# Editing a nanobody against a Microbacterium EAL domain protein

The target is an EAL domain-containing protein from Microbacterium, possibly just one domain of it: MLPADELAADLREAVRHGDLFAVFQPLIDLATGRIVAVEGLCRWKRDHGGLVTPDTFIPLAEKLGLIHEVGRFMLDECLAAVDHWRSAGTPLDVSVNVSPTQLAAESFSTYVREELSRRELTASALTIEITESLPMPDIAAIVPRLNRLLALGIGVSLDDYGTGHASVDRLESIPVSELKLDRSLIQGDSRQVMRELIVAVERARERGLRIVAEGIETQAHLTLARDLRCD

The starting binder is a nanobody (VHH): EVQLVESGGGLVQAGGSLRLSCAASGRTDDINSMGWFRQAPGKERTFVARILGFSLWMYYADSVKGRFTISRDNAKNTVYLQMNSLKPEDTAIYYCAARSPFEGSGGYDYWGQGTQVTVSS

Here is the predicted structure of the unmutated complex.
């Protein structure tokens, strides 16, 4: 654990020297067992301090005014990777986490559309992930931005469902094309958690959303994901 | 599995040039970014240059900016480091490193054995 001033200085240098990197976590189609998509995740490993989690350095990047640079780095890497895999004969869709600050920038959707066009990628190759844990007023402010992305054919995923103010009302208020169920919801066994899960999945299916389960580690988790018809 | 093999090191007079090569073999689709690091005697290994595997953005340490150029031949999975205007302080073992695009390993997953560069005054 480092003092905040030292970590902030290190993050500025990491962005300037390209020390941040992307890793990709596969998404498996439960029916076929094949990898159909990946999630791009930003990582930062300090030379002598080990891995710094996004939960630590993303809020810091927002505080330091670096989030747009980090976001552009991640978008560029993710789209370049999709293009690379398609050219190699293994087409994969990608999702990337996007902060409300990035979405609020008027140029964000234009930039995404132009990059997809330049690379000759279909809009469905990209899904933007937003976290469920955002306060409702922040989410309401970005709804027009999300609708714009969906109109372009870009996927929008509500991530971390079940970790914050998880409710059917929140799911219904957010224009999305995908719901990601957090590992705590999949791994939990509370009657209330299960009831909320079933209702959310039913509403997601009524809207035609893609449902993704995270944290599958046991046969019981896999059975639950299949019972919920997760993709 | 990826193997990295460096070449091109040697002895050179100050002001001279060398070109290092790093050839990757094995599962080369398992490589995102590649870079060069160096370790002078008695010092910690430090960053020299990197090139991103997909976007191909290039980054340099301040001490080599303007003198060194990293490049990549994607067809050969080979990364080069053109070192010009060499100084005695550039003397070090130069290591090639590569990072996997998958799994969150948190760093460079593959390293070469290193090649010695010695710059005489």
């Amino acid at each position: 654990m480092l003092p905040a001033d030292e970590l902030a200085a290190d993050l500025r240098e990491a962005v300037r020297h390209g020390d941040l990197f992307a890793v990709f976590q596969p998404l498996i189609d439960l029916a076929t067992g094949r990898i159909v998509a990946v999630e791009g995740l930003c990582r930062w490993k300090r030379d002598h301090g080990g891995l710094v989690t996004p939960d630590t350095f993303i809020p810091l990047a927002e505080k330091l005014g670096l989030i747009h640079e980090v976001g552009r780095f991640m978008l560029d890497e993710c789209l370049a990777a999709v293009d690379h895999w398609r050219s190699a004969g293994t087409p994969l869709d990608v999702s990337v986490n996007v902060s409300p600050t990035q979405l609020a920038a008027e140029s964000f959707s234009t930039y995404v559309r132009e990059e997809l066009s330049r690379r000759e990628l279909t809009a469905s190759a990209l899904t933007i992930e937003i976290t469920e844990s955002l306060p409702m007023p922040d989410i309401a402010a970005i709804v027009p931005r999300l609708n714009r992305l969906l109109a372009l054919g870009i996927g929008v995923s509500l991530d971390d469902y079940g970790t914050g103010h998880a409710s059917v009302d929140r799911l219904e208020s957010i224009p999305v094309s995908e719901l990601k169920l957090d590992r705590s919801l999949i791994q939990g066994d509370s009657r209330q958690v299960m009831r909320e899960l079933i209702v959310a999945v039913e509403r997601a299916r009524e809207r035609g959303l893609r449902i993704v389960a995270e944290g599958i580690e046991t046969q019981a988790h896999l059975t639950l994901a299949r019972d919920l018809r997760c993709d | 599995e990826v193997q990295l093999v460096e070449s091109g090191g040697g002895l050179v007079q100050a002001g001279g040039s060398l070109r290092l090569s790093c050839a990757a073999s094995g599962r080369t689709d398992d490589i995102n970014s590649m870079g060069w690091f160096r370790q002078a005697p008695g010092k910690e290994r430090t960053f020299v240059a990197r090139i991103l595997g997909f976007s191909l953005w290039m980054y340099y340490a301040d001490s080599v900016k303007g003198r060194f150029t990293i490049s990549r031949d994607n067809a050969k999975n080979t990364v080069y480091l053109q070192m010009n205007s060499l100084k005695p302080e550039d003397t070090a073992i130069y290591y090639c490193a590569a990072r996997s695009p998958f799994e969150g390993s948190g760093g460079y997953d593959y390293w070469g054995q290193g090649t010695q560069v010695t710059v005489s005054s």

Numbering is sequential along each chain and follows no antibody scheme. All structures and binding effects here are inferred by computation, not observed in experiments.

The binder's CDR2 meets the target at His17, Gly18 and Asp19, and along a helix bearing Phe73, Glu77 and His84. Its CDR3 lies against a target strand carrying Phe21 and Phe24. Each variant is made from the template, meaning the best design so far, and compared with it.

## R50S and R99P

Problem: Would you keep the R50S, R99P variant or drop it?

Solution: Drop it; predicted binding suffers. Binder Arg50 forms a salt bridge with target Asp19 and hydrogen-bonds to the backbone of His17 and Gly18, while binder Arg99 rests on target Phe21. Serine and proline lack arginine's reach and charge, a plausible cause, but the variant cannot be placed reliably.

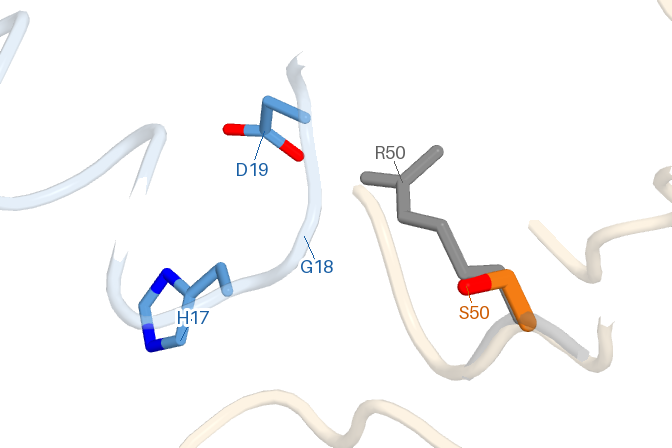
R50S, overlaid on the template's pose near target His17, Gly18 and Asp19, with the old side chain gray, the new one orange and target residues blue. The close-ups each come from a single predicted structure, whose polar contacts are dashed; the discussion ignores those that don't recur across predictions.

## Y59F, F102V and G104R

Problem: Is binding lost with Y59F, F102V and G104R?

Solution: No, it is predicted to be preserved, and the template stays. Binder Phe59 covers target His17 and Gly18 as tyrosine does, suggesting the hydroxyl is dispensable. Binder Val102 gives up packing against target Phe24 and Trp85 and only grazes the strand. Position 104 makes no lasting contact either way.

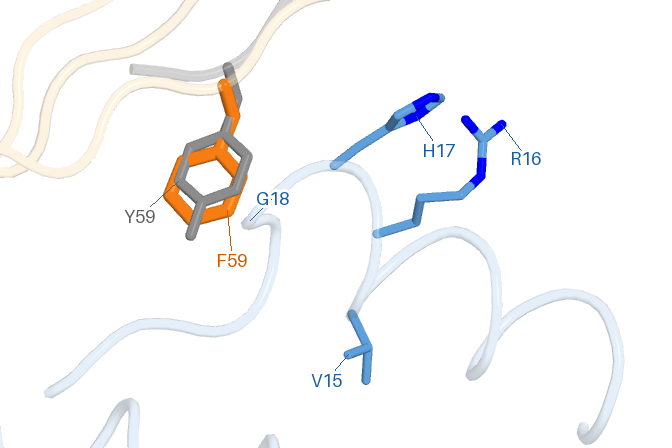
Y59F beside target Arg16, His17 and Gly18.

## S55H and Y59L

Problem: True or false: relative to the template, S55H with Y59L would favor binding.

Solution: False; the pair is expected to disfavor it. Binder Ser55 hydrogen-bonds to target Glu77, and binder Tyr59 lies against target His17 and Gly18. Histidine may crowd the helix, or leucine may fit less well than a flat ring. No dependable pose emerges to settle this.

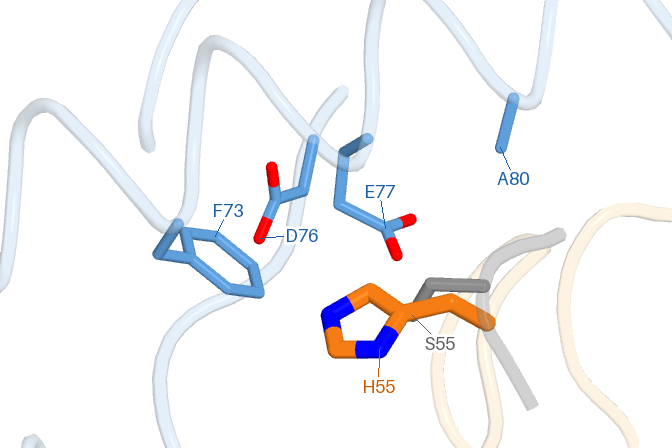
S55H near target Phe73, Asp76, Glu77 and Ala80.

## F54L, R99W and G106R

Problem: How do F54L, R99W and G106R alter recognition of the target?

Solution: Predicted recognition worsens. Binder Phe54 nestles among target Phe24, Ala80, Ala81 and His84, Arg99 meets target Phe21, and Gly106 skims target Lys45. Arginine at 106 might repel that lysine, but the new pose is uncertain and no single edit can be blamed.

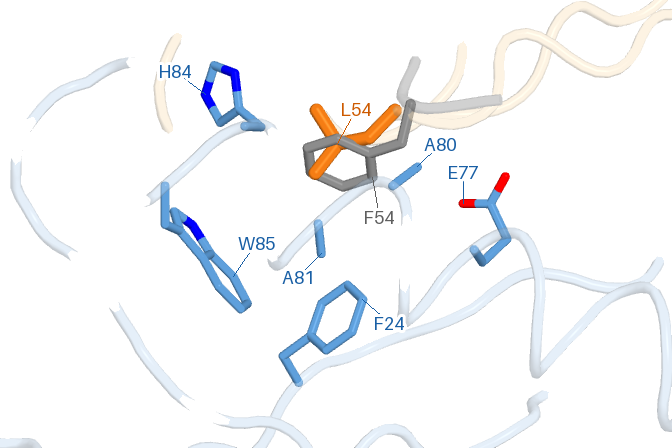
F54L among target Phe24, Ala80, Ala81 and His84.

## R50K, Y59F and S100A

Problem: Would you keep or drop the variant with R50K, Y59F and S100A?

Solution: Drop it; computed binding suffers, and no trustworthy pose is found. Binder Ser100 has no stable contact, and Y59F appears in a tolerated variant, so suspicion falls on R50K. Lysine keeps the charge but may fail to engage both target Asp19 and the nearby backbone as arginine's forked tip does.

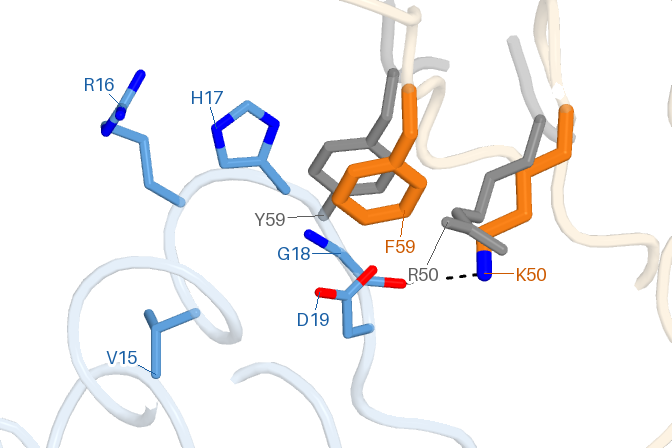
Y59F and R50K beside target His17, Gly18 and Asp19.

## F54W, S55W and G104L

Problem: Is binding lost with F54W, S55W and G104L?

Solution: Yes, modelled binding declines. Binder Phe54 and Ser55 already sit against the target helix, whereas Gly104 has no steady partner. Adjacent tryptophans may be too bulky there, though the variant's placement is too uncertain to confirm it.

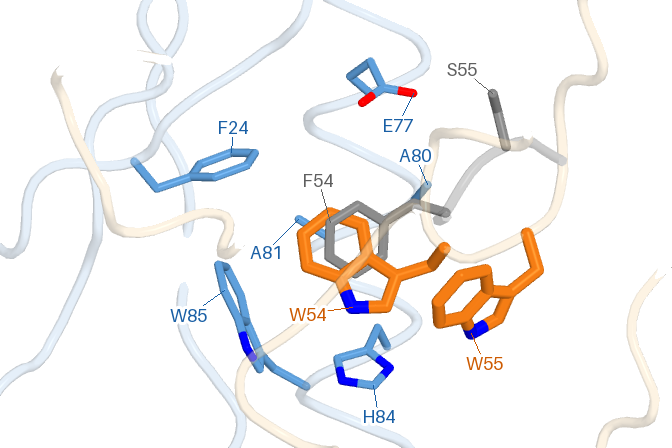
F54W and S55W near target Phe24, Glu77, Ala80 and His84.

## W57R

Problem: True or false: W57R would favor binding to the target.

Solution: True, by prediction, and this variant becomes the template. Binder Trp57 only brushes target Asp76, whereas Arg57 lies against it and forms a salt bridge, which probably explains the gain. Elsewhere, binder Glu103 pairs with target Arg43 and Phe54 reaches target Trp85, while binder Phe47 and Leu52 lose their packing.

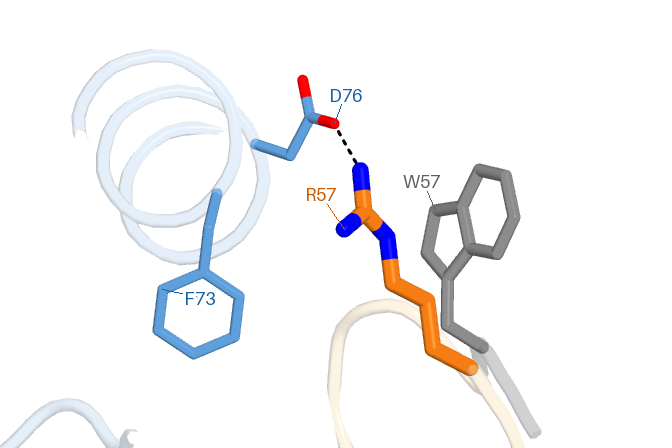
W57R beside target Phe73 and Asp76.

## P101R

Problem: How does P101R alter the way the binder recognises the target?

Solution: Computed recognition is essentially unchanged, so the template stays. The backbone hydrogen bond from binder Pro101 to target Phe24 disappears, and Arg101 makes only glancing contact. Renewed packing elsewhere, including binder Leu52 against target Phe73, may compensate.

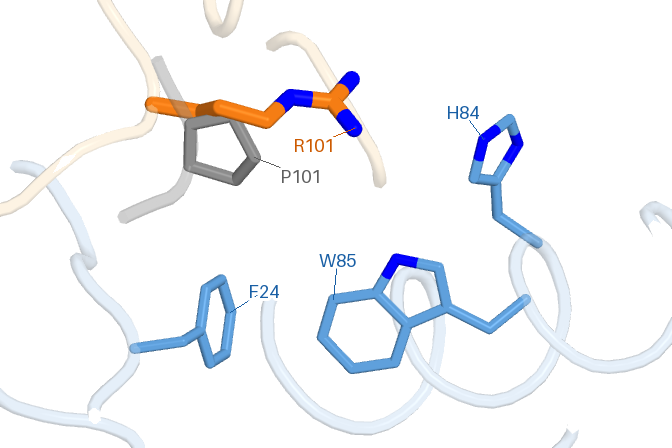
P101R near target Phe24, His84 and Trp85.

## F54M

Problem: Would you keep the F54M variant or drop it?

Solution: Drop it; binding is expected to suffer. Binder Phe54 occupies the largely nonpolar pocket of target Phe24, Ala80, Ala81, His84 and Trp85, and methionine yields no convincing pose. Hydrophobicity alone seems insufficient, perhaps because a flexible, unbranched chain fills the space less firmly.

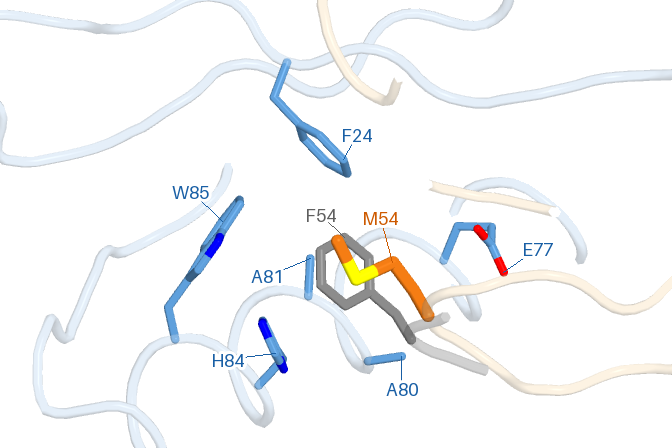
F54M among target Phe24, Ala81, His84 and Trp85.

## R50K, Y59M and G106A

Problem: Is binding lost with R50K, Y59M and G106A?

Solution: Yes, predicted binding declines, and the binder shifts. Its Lys50 loses arginine's links to target Gly18 and Asp19. Binder Met59 still covers target His17 and Gly18, and Ala106 gains packing against target Lys45 and Leu51. Losing Arg50 is again the likeliest cause, although the bridge from binder Glu103 to target Arg43 also breaks.

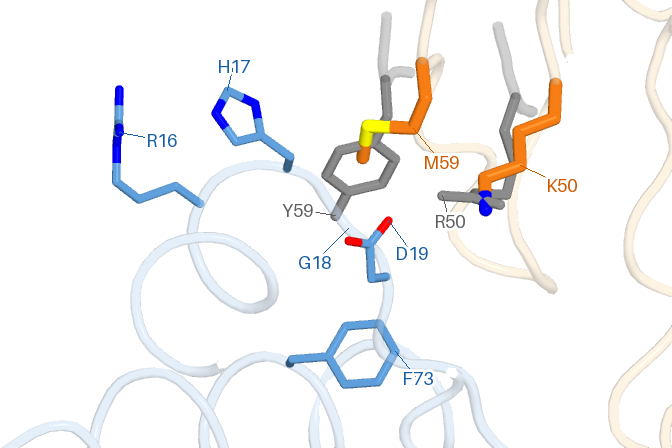
Y59M and R50K near target His17, Gly18, Asp19 and Phe73.

## P101Y and S105N

Problem: True or false: relative to the template, P101Y with S105N would favor binding.

Solution: False; the pair is computed to disfavor it. Binder Tyr101 keeps the backbone hydrogen bond to target Phe24 and adds packing there, while binder Phe54 loses its hold on that residue. Asn105 grazes target Leu51, where serine has no steady contact. Tyrosine may compete with Phe54, but the contacts do not clearly explain the decline.

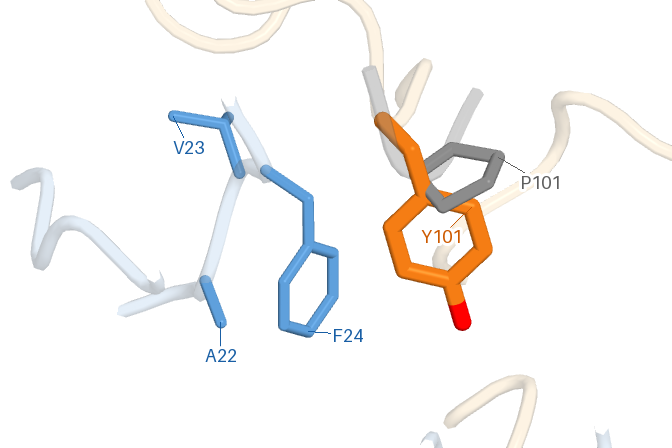
P101Y beside target Ala22, Val23 and Phe24.

## F54L

Problem: How does F54L alone alter recognition?

Solution: Modelled recognition is about the same, and the template keeps Phe54. Leucine retains target Phe24 and Ala81 but releases the rest of the pocket. The pose shifts, trading CDR3 contacts for packing by binder Phe47, Arg50 and Leu52. An aromatic ring thus seems optional, and the earlier decline with F54L probably involves R99W or G106R, though that template differs.

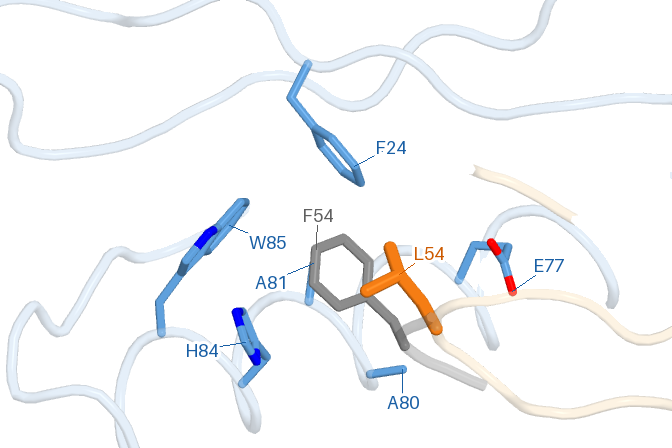
F54L near target Phe24, Ala81, His84 and Trp85.

## G106L

Problem: Would you keep the G106L variant or drop it?

Solution: Either way; predicted binding hardly shifts, and the template stays. Like glycine, binder Leu106 only skims target Phe21, Lys45 and Leu51, so extra nonpolar bulk appears to add little here.

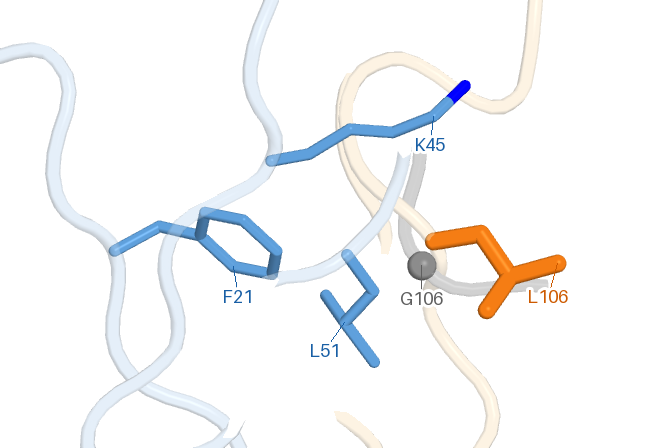
G106L beside target Phe21, Lys45 and Leu51.

## E103D, S105N and G107V

Problem: Is binding lost with E103D, S105N and G107V?

Solution: No, a gain is predicted, and all three edits enter the template. The shorter binder Asp103 gives up glutamate's hydrogen bond to target Gln25 and salt bridge with target Arg43. Binder positions 105 and 107, previously unengaged, lightly touch target Leu51 and Lys45, respectively. These local changes do not explain the gain, but new backbone hydrogen bonds from binder Phe54 and Ser55 to target Glu77 may contribute.

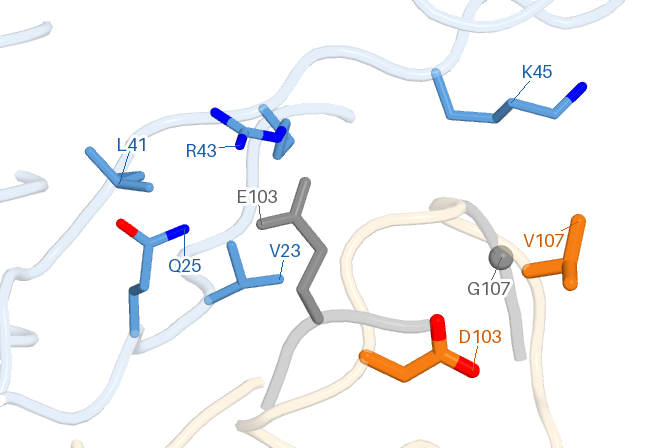
E103D and G107V near target Val23, Gln25, Arg43 and Lys45.

## L52K and G106D

Problem: True or false: L52K with G106D would favor binding to the target.

Solution: True; the predicted gain is large, and both edits are carried forward. Binder Lys52 keeps leucine's packing against target Phe73, adds target Glu77, and hydrogen-bonds to the target backbone at Gly18 and Leu20. Lysine's nonpolar stem and charged tip seem suited to this mixed surface. Where glycine makes only faint contact, binder Asp106 forms a salt bridge with target Lys45 and rests on target Leu51. Neither edit is tested alone, so the credit cannot be divided.

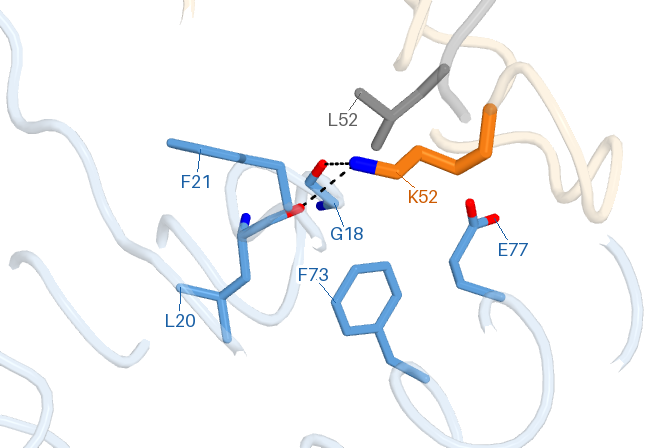
L52K among target Gly18, Leu20, Phe73 and Glu77.

## The resulting design

The best design overall is: EVQLVESGGGLVQAGGSLRLSCAASGRTDDINSMGWFRQAPGKERTFVARIKGFSLRMYYADSVKGRFTISRDNAKNTVYLQMNSLKPEDTAIYYCAARSPFDGNDVYDYWGQGTQVTVSS

It carries L52K, W57R, E103D, S105N, G106D and G107V. Its predicted binding is far better than the starting design's, and its interface is modelled with moderate confidence.

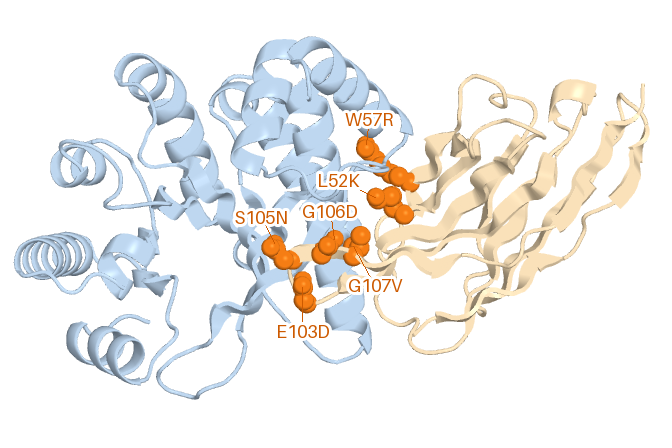
The final complex, with the target pale blue, the binder pale orange and side chains that differ from the start as orange spheres.

## What this target wants

The predictions favor complementary charges around a nonpolar anchor. In the binder's CDR2, that means Arg50 for target Asp19, Arg57 for target Asp76, Lys52 for the target's loop backbone and a small, polar Ser55 for target Glu77. Only Arg57 has its benefit isolated. Binder position 54 suits phenylalanine or leucine, and position 59 tyrosine or phenylalanine.

In CDR3, the favored design sets Arg99 against target Asp19 and Phe21, Asn105 against target Arg43, and an acidic Asp106, with neighbouring Val107, against target Lys45.

The predictions disfavor methionine at binder position 54. On the weaker evidence of combined edits, they also discourage replacing Arg50, even with lysine, replacing Arg99, or placing bulky rings at 55, tryptophan at 54, tyrosine at 101 or arginine at 106.